# An antibody Fv against ribosomal protein L7ae

The target is the 50S ribosomal protein L7ae from Clostridia.

Target sequence: MGRPEKNNFSILGLCMRAGKLVTGAQAVEKSIKHGEGVLALIDAAASDGTKKAIHDACEYMQIEYAVLPEGALSRETGKANRMAAAVTDASFAKAIKKCLEQTKQSDTIEGCI

Starting heavy (HC) and light (LC) chains, each numbered sequentially: VH: QVQLVQSGAEVKKPGSSVKVSCKASGGDFGYLDISWVRQAPGQGLEWMGWIAMHSGLTNYAQKFQGRVIITADESSNTAYMELNSLKSEDTAVYYCAKFPSPAFWDWDKNDDSNKDIWGQGTMVTVSS VL: DIVLTQTPLSLPVSLGDQASISCRSSQSLERENGRTFMHWYLQKPGQSPKLLIYKVSNRASGVPDRFSGSGSGTDFTLKISRVEAEDLGVYFCSQTTRGPPYTFGAGTKLELK

Modelled complex:
Amino acid sequence: MGRPEKNNFSILGLCMRAGKLVTGAQAVEKSIKHGEGVLALIDAAASDGTKKAIHDACEYMQIEYAVLPEGALSRETGKANRMAAAVTDASFAKAIKKCLEQTKQSDTIEGCI
Amino acid sequence: QVQLVQSGAEVKKPGSSVKVSCKASGGDFGYLDISWVRQAPGQGLEWMGWIAMHSGLTNYAQKFQGRVIITADESSNTAYMELNSLKSEDTAVYYCAKFPSPAFWDWDKNDDSNKDIWGQGTMVTVSS
Amino acid sequence: DIVLTQTPLSLPVSLGDQASISCRSSQSLERENGRTFMHWYLQKPGQSPKLLIYKVSNRASGVPDRFSGSGSGTDFTLKISRVEAEDLGVYFCSQTTRGPPYTFGAGTKLELK
């Protein structure tokens, strides 16, 4: 049953409940540098310093990352003011990447992550 | 789009140092990182090191550790590679380059995973 | 360091021939989420290298569809279905899989018989 539609529990929400999502700019940077984070998510509204720090960590460690639309990360996690996250589980990371890559063919990421 | 323009050719004596510049111009470079790669005559490509332009974070290939210093001046969008204690086998073309990025999705911009940028190369000749 | 071994080192061809170049890695280039950061560059005589194929099989912008990349794990192949004069030069494989150090294969010179 392949249903790629929106659900009530986003992949990011499920990832967080499973204890596989790190949030907060400093914690994310540390997670990437220590090899725990395998995918980074950055809010487009994050401060320039936050974007640069996480970008540098990801480029250095060659960890894939995405820049999400403003507010998407907070909306999908249900937590206010979340400007950065790191996924620490390969299966969740793969699912999120697949969803985002398919969304370039659609105009929205709502309900996908 | 973004271009990398390098300083001109240099002739150096063994034991001396060379410092090659790489200026980024055109386009948007918010998070530019630069690698340095050299190519001896008739030989392949050899990665020397890397710098994140805005933070100054560096990594050097072990072969060059202790002889190479890579720096950046973010205000002028210029990276520098300094190679010390030159030997004749350091005769090569030295390139600065931006390699494909691990960014895979960017709502504000196209991801950089499908892009590379190379400077024109700087010939450094080491001879007595 | 990850060693990339290219074969052959020299590949004499006639125009219109099919060409195949191998790149073998000393260790798997596949990351936990299934991504493989292995790339192919072409350096034409007197020019800087230029990206040809990124992430194993994706053609860079402006690269003709006669170029294709394939492979996984440690074994990768670049194919040219019909060699044209503009394809002559040196082909390098490269990896950025686990962050620095980045490495290159020794190169394969594609040249006329």

All structures and binding effects here are computed rather than measured, and could be mistaken.

## HC CDR3 and the neighbouring LC loops

What is your call on HC Lys98Tyr: keep, cut, or indifferent? Cut; predicted binding is far worse than in the parent, the best design so far. This CDR3 lysine forms a salt bridge with target Glu59, and the candidate has no reliable bound structure. Losing the charge or fitting in a bulky ring could be responsible.

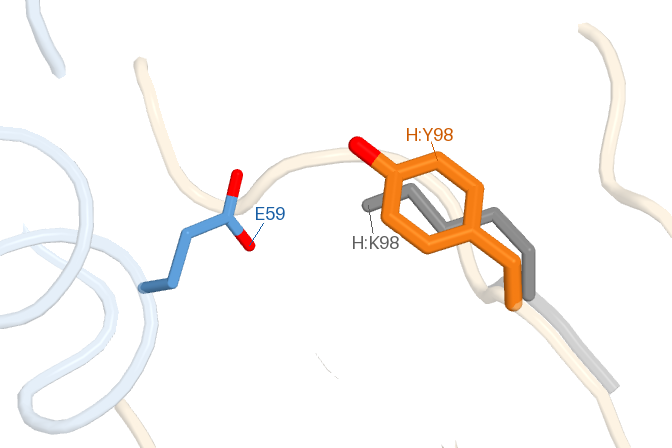
HC Lys98Tyr near target Glu59, overlaid on the parent's pose, with the old side chain gray, the new one orange and target residues blue. Throughout, dashed lines are the polar contacts of just the one model drawn; the text follows the consensus of the predictions, so the two can differ.

Is LC Thr97Gln a gain-of-affinity substitution? No, predicted affinity is essentially unchanged, so the parent stays. Both side chains at this CDR3 position only graze target Gln62, which probably leaves little to gain or lose. Elsewhere, HC Tyr31 loses a backbone hydrogen bond to target His55.

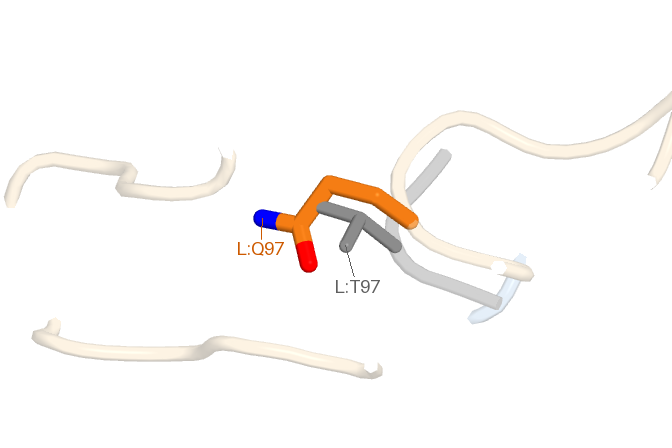
LC Thr97Gln, with no target residue close enough to draw.

May I ask whether HC Trp105Ile with LC Phe37Arg weakens the binder's hold? Yes, the predicted hold is reduced, and the pair is dropped. In the parent, HC Trp105 pairs its backbone with target Val67 and lies against a hydrophobic patch including Leu68, Pro69 and Leu100. LC Phe37, in CDR1, rests on target Glu64. The candidate's placement is uncertain, and the two effects cannot be separated.

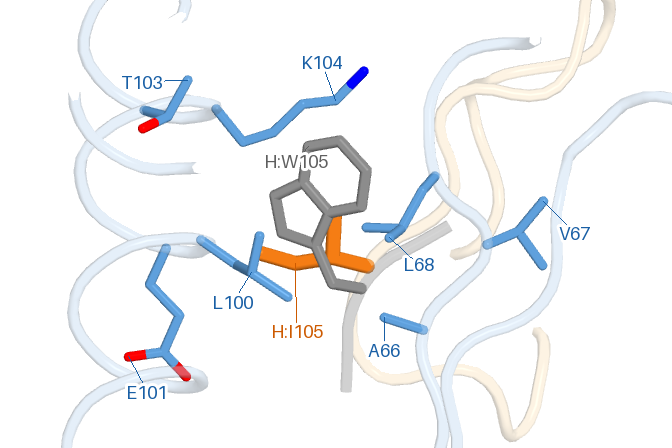
HC Trp105Ile with nearby target residues including Val67, Leu68 and Leu100.

If the HC Pro102Asp candidate were made, would it lose grip? Yes, its grip is expected to loosen greatly, so proline stays. This CDR3 residue nestles against target Glu59, Gln62, Ile63 and Tyr65. No dependable complex emerges with aspartate, plausibly because it puts a negative charge in a snug site beside a glutamate.

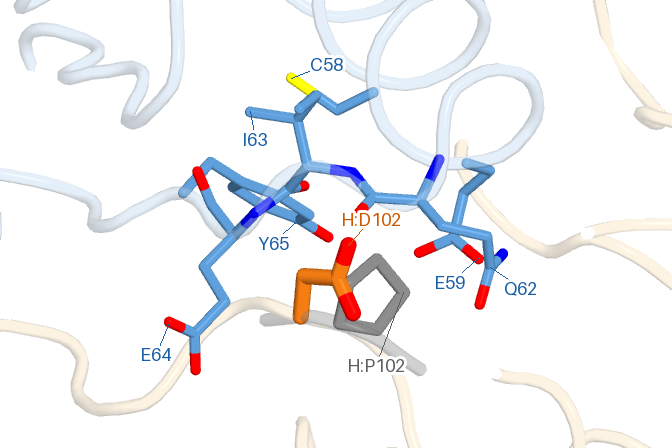
HC Pro102Asp among target Glu59, Gln62, Ile63 and Tyr65.

Does LC Phe37Tyr reduce affinity? Yes, predicted affinity falls sharply, and the candidate is rejected. Only a hydroxyl is added to the ring touching target Glu64, yet the model can no longer place the binder reliably. The contacts do not explain so large an effect.

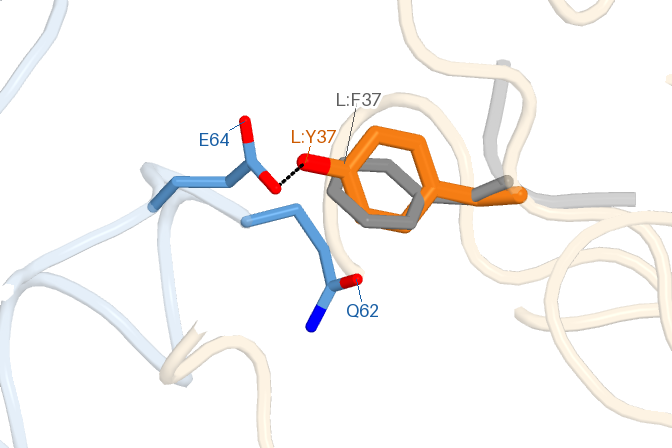
LC Phe37Tyr beside target Gln62 and Glu64.

Keep, cut, or indifferent on HC Pro102Arg? Cut; modelled binding is much worse, with no trustworthy complex. Arginine might seem a partner for target Glu59, but the proline it replaces also touches Ile63 and Tyr65. Together with the aspartate result, this suggests that the site tolerates neither charge.

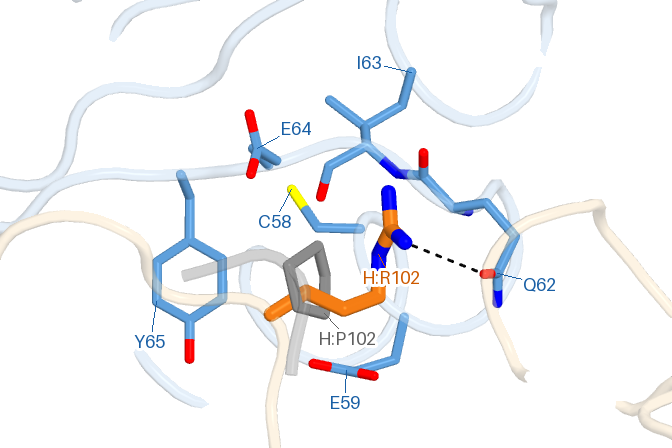
HC Pro102Arg among target Glu59, Gln62, Ile63 and Tyr65.

Does HC Ser101Tyr with LC Arg35Trp bring a gain in affinity? No, predicted affinity drops steeply, and neither is kept. HC Ser101 hydrogen-bonds to target Glu59, while LC Arg35, in CDR1, forms salt bridges with target Glu64 and Glu101. Either large ring could crowd these polar sites, but the binding arrangement is unresolved and neither substitution can be singled out.

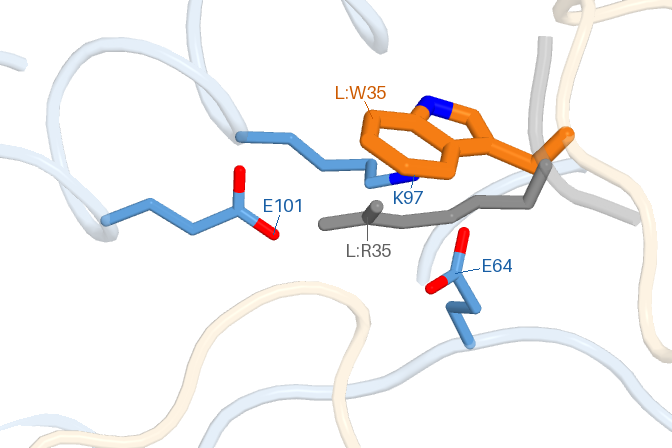
LC Arg35Trp near target Glu64, Lys97 and Glu101, overlaid on the parent's pose.

Might I ask if HC Asp111Gly with LC Lys55Arg lessens the hold? Yes, the computed hold is far weaker, so the parent stands. HC Asp111 has no consistent target contact, and LC Lys55, in CDR2, forms a salt bridge with target Glu64. The candidate yields no convincing complex. Glycine could loosen HC CDR3, or arginine could fit poorly despite keeping the charge.

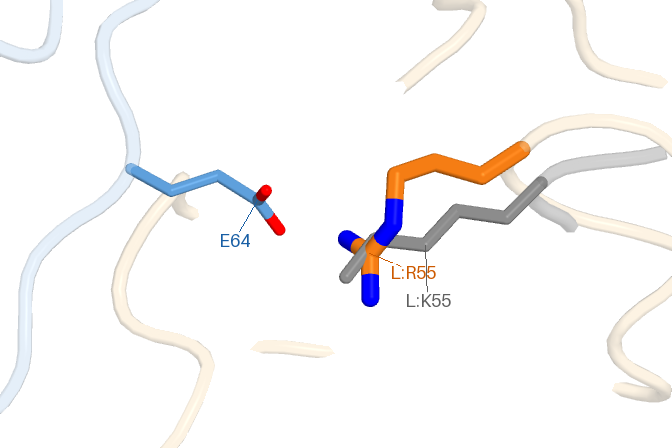
LC Lys55Arg beside target Glu64.

Would a candidate with HC Phe104Pro and LC Gly99Glu lose grip? Yes, its predicted grip loosens drastically, and it is discarded without a reliable pose. HC Phe104 lies against target Leu39, Ala66, Lys97 and Leu100, among others, and pairs its backbone with Tyr65. LC Gly99 merely skims target Tyr60 to Gln62. Proline lacks both the aromatic ring and a backbone NH, making it the likelier cause, though it is not tested alone.

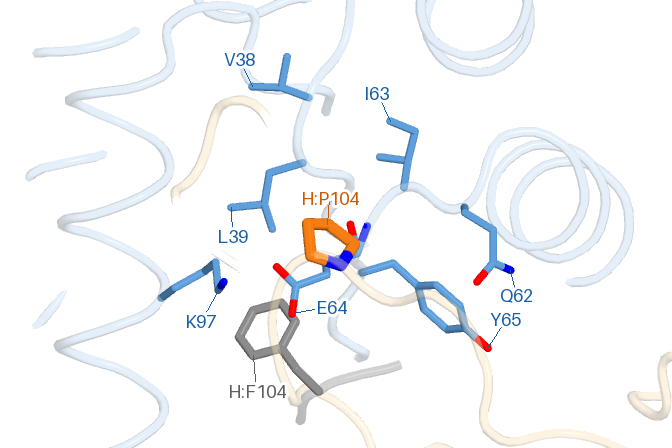
HC Phe104Pro near target Leu39, Glu64, Tyr65 and Lys97, overlaid on the parent's pose.

## The flanks of the interface

Does LC Arg31Asp lower affinity? No, predicted affinity stays about level, and the parent is retained. The CDR1 arginine hydrogen-bonds to the backbone of target Gln62, whereas aspartate hardly reaches that residue. LC Asn33 gains contact with target Val38. The lost bond seems either dispensable or compensated.

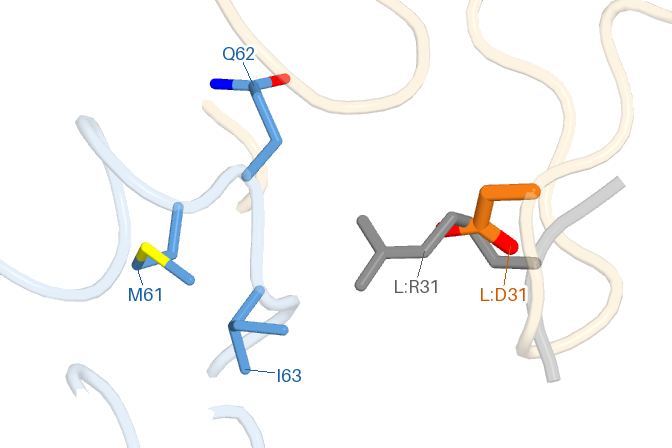
LC Arg31Asp near target Met61, Gln62 and Ile63.

How would you call HC Trp107Ile: keep, cut, or indifferent? Indifferent; computed binding is roughly flat, so tryptophan remains. Isoleucine preserves the backbone hydrogen bond with target Val67 and the contacts with Leu68 and Pro69, and also leans on Val67. A smaller hydrophobic side chain appears sufficient in this parent.

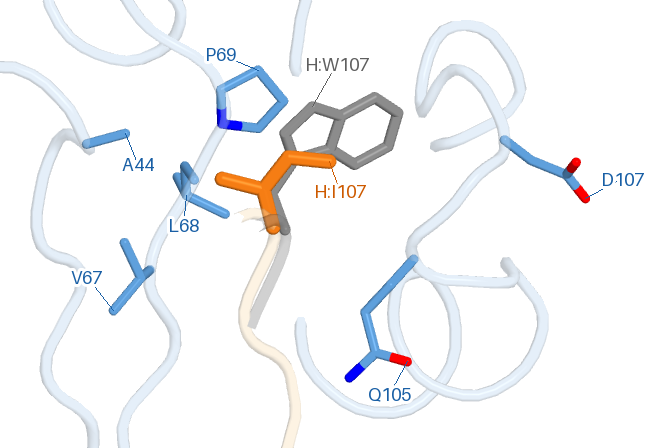
HC Trp107Ile beside target Val67, Leu68 and Pro69.

Is HC Asp33His with LC Gly99Trp a gain-of-affinity pair? No, it reduces predicted affinity and is set aside. In HC CDR1, histidine removes a like-charge approach to target Glu59 and hydrogen-bonds to Asp56. The LC tryptophan settles against target Tyr60, which glycine only brushed. However, HC Trp50 loses its contact with target Glu59, and HC Asn59 no longer rests on Tyr60. The new contacts may come at the expense of existing ones.

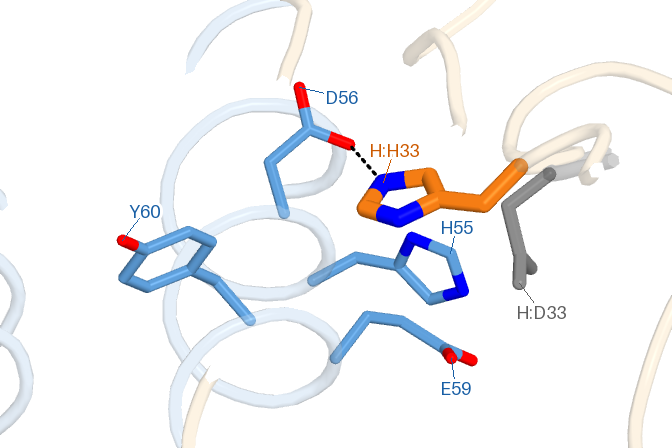
HC Asp33His near target His55, Asp56, Glu59 and Tyr60.

## Around target Glu64 and the adjoining strand

If you don't mind my asking, does LC Arg35Gln weaken the hold? No, the predicted hold becomes firmer, and this candidate is the new parent. Arginine bridges to target Glu64 and Glu101 but also presses close to the positive Lys97. Glutamine gives up both salt bridges, stays against Glu64 and hydrogen-bonds to the backbone of Gln62. Relief of repulsion may outweigh the lost charge pairs.

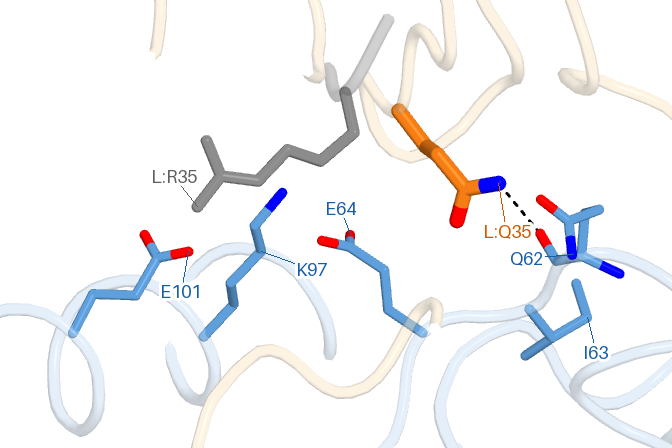
LC Arg35Gln near target Gln62, Glu64, Lys97 and Glu101.

If HC Trp105Leu and LC Gln35Thr were made together, would the binder lose grip? No, its grip is predicted to tighten, and both pass into the parent. Leucine keeps the backbone bond with target Val67 and the contact with Leu100, trading Leu68 and Pro69 for Lys104. HC Trp107 now also reaches target Phe9, Leu100 and Thr103, perhaps using the freed space. Threonine exchanges the bond to target Gln62 for hydrogen bonds to both Glu64 and Lys97, as suits a hydroxyl that can donate and accept. Some contacts disappear, including a salt bridge from HC Asp108 to target Lys51. Neither substitution can take the credit alone.

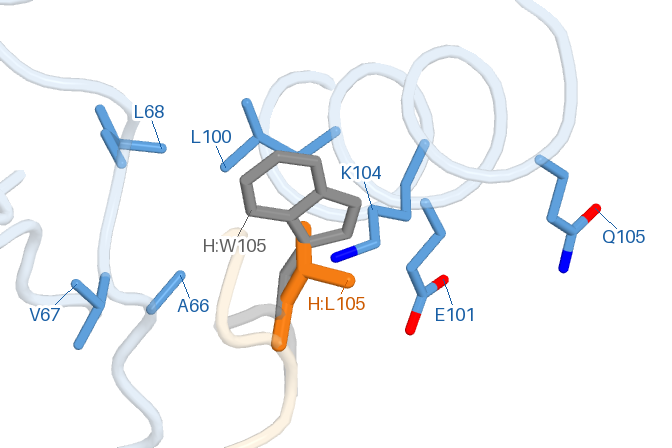
HC Trp105Leu near target Val67, Leu100 and Lys104.

Does HC Pro102Leu reduce affinity? No, it raises predicted affinity and is carried forward. Like proline in this parent, leucine touches target Glu59 and Gln62 through Tyr65, with a backbone hydrogen bond to Tyr65. Elsewhere, HC Asp33, HC Trp50 and LC Tyr102 gain contacts with target His55, Glu59 and Gln62, respectively, while some polar links vanish, including HC Glu74's salt bridge to target Lys52. A larger nonpolar side chain probably fills the site better, without the charge of aspartate or arginine.

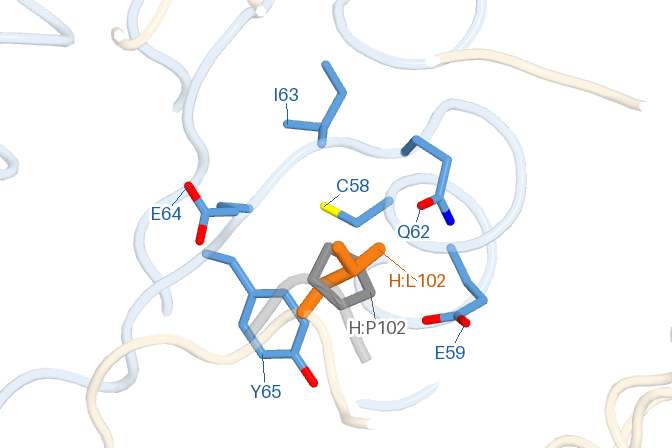
HC Pro102Leu among target Glu59, Gln62, Ile63 and Tyr65.

What is your verdict on LC Thr35Arg: keep, cut, or indifferent? Cut; predicted binding is far worse, so threonine stays. Arginine loses the hydrogen bonds to target Glu64 and Lys97 and again brings positive charge near Lys97, this time without salt bridges. HC Glu74 regains its bridge to target Lys52, but contacts with target Val38, Glu59 and Gln62 are lost elsewhere. This supports a preference for a neutral polar residue here.

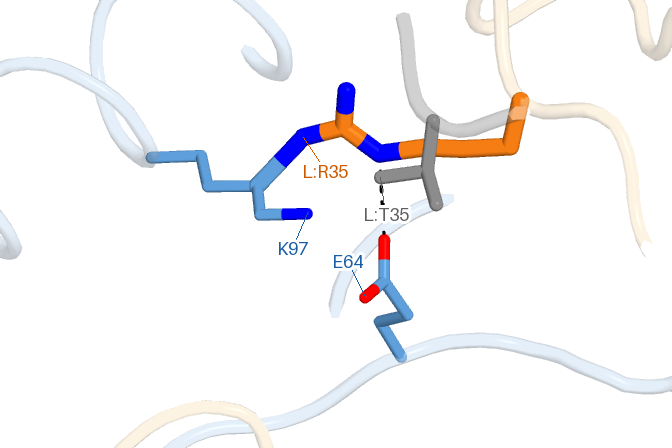
LC Thr35Arg beside target Glu64 and Lys97.

## What the target wants

The best design carries HC Pro102Leu, HC Trp105Leu and LC Arg35Thr. It has a confidently modelled interface and is predicted to bind far better than the starting design.

Final sequences: VH: QVQLVQSGAEVKKPGSSVKVSCKASGGDFGYLDISWVRQAPGQGLEWMGWIAMHSGLTNYAQKFQGRVIITADESSNTAYMELNSLKSEDTAVYYCAKFPSLAFLDWDKNDDSNKDIWGQGTMVTVSS VL: DIVLTQTPLSLPVSLGDQASISCRSSQSLERENGTTFMHWYLQKPGQSPKLLIYKVSNRASGVPDRFSGSGSGTDFTLKISRVEAEDLGVYFCSQTTRGPPYTFGAGTKLELK

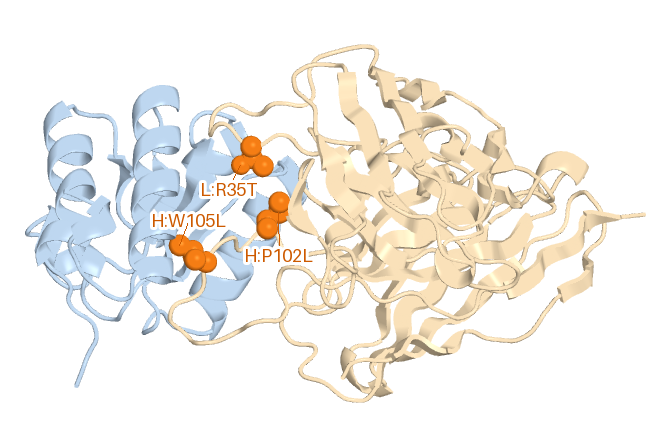
The final complex, with the target pale blue, the binder pale orange and side chains that differ from the start as orange spheres.

The predictions favor an HC CDR3 that pairs its backbone with target Tyr65 and Val67 and presents hydrophobic side chains: leucine at HC 102, phenylalanine at HC 104, leucine at HC 105 (tested only alongside LC Thr35), and tryptophan at HC 107, where isoleucine does about as well in the starting design.

Around target Glu64, they favor a neutral hydrogen-bonding residue at LC 35, with LC Phe37 and LC Lys55 retained. On the target's helix, the final model keeps HC Tyr31 against Lys51, Lys52 and His55, and HC His54 and Ser55 bonded to Asp56, though none of these three binder residues is varied.

The predictions argue against charge at HC 102, arginine at LC 35, and tyrosine at HC 98 or LC 37. Proline at HC 104 is also suspect, on the evidence of a paired substitution. An apparent salt bridge deserves caution when a like charge sits beside it.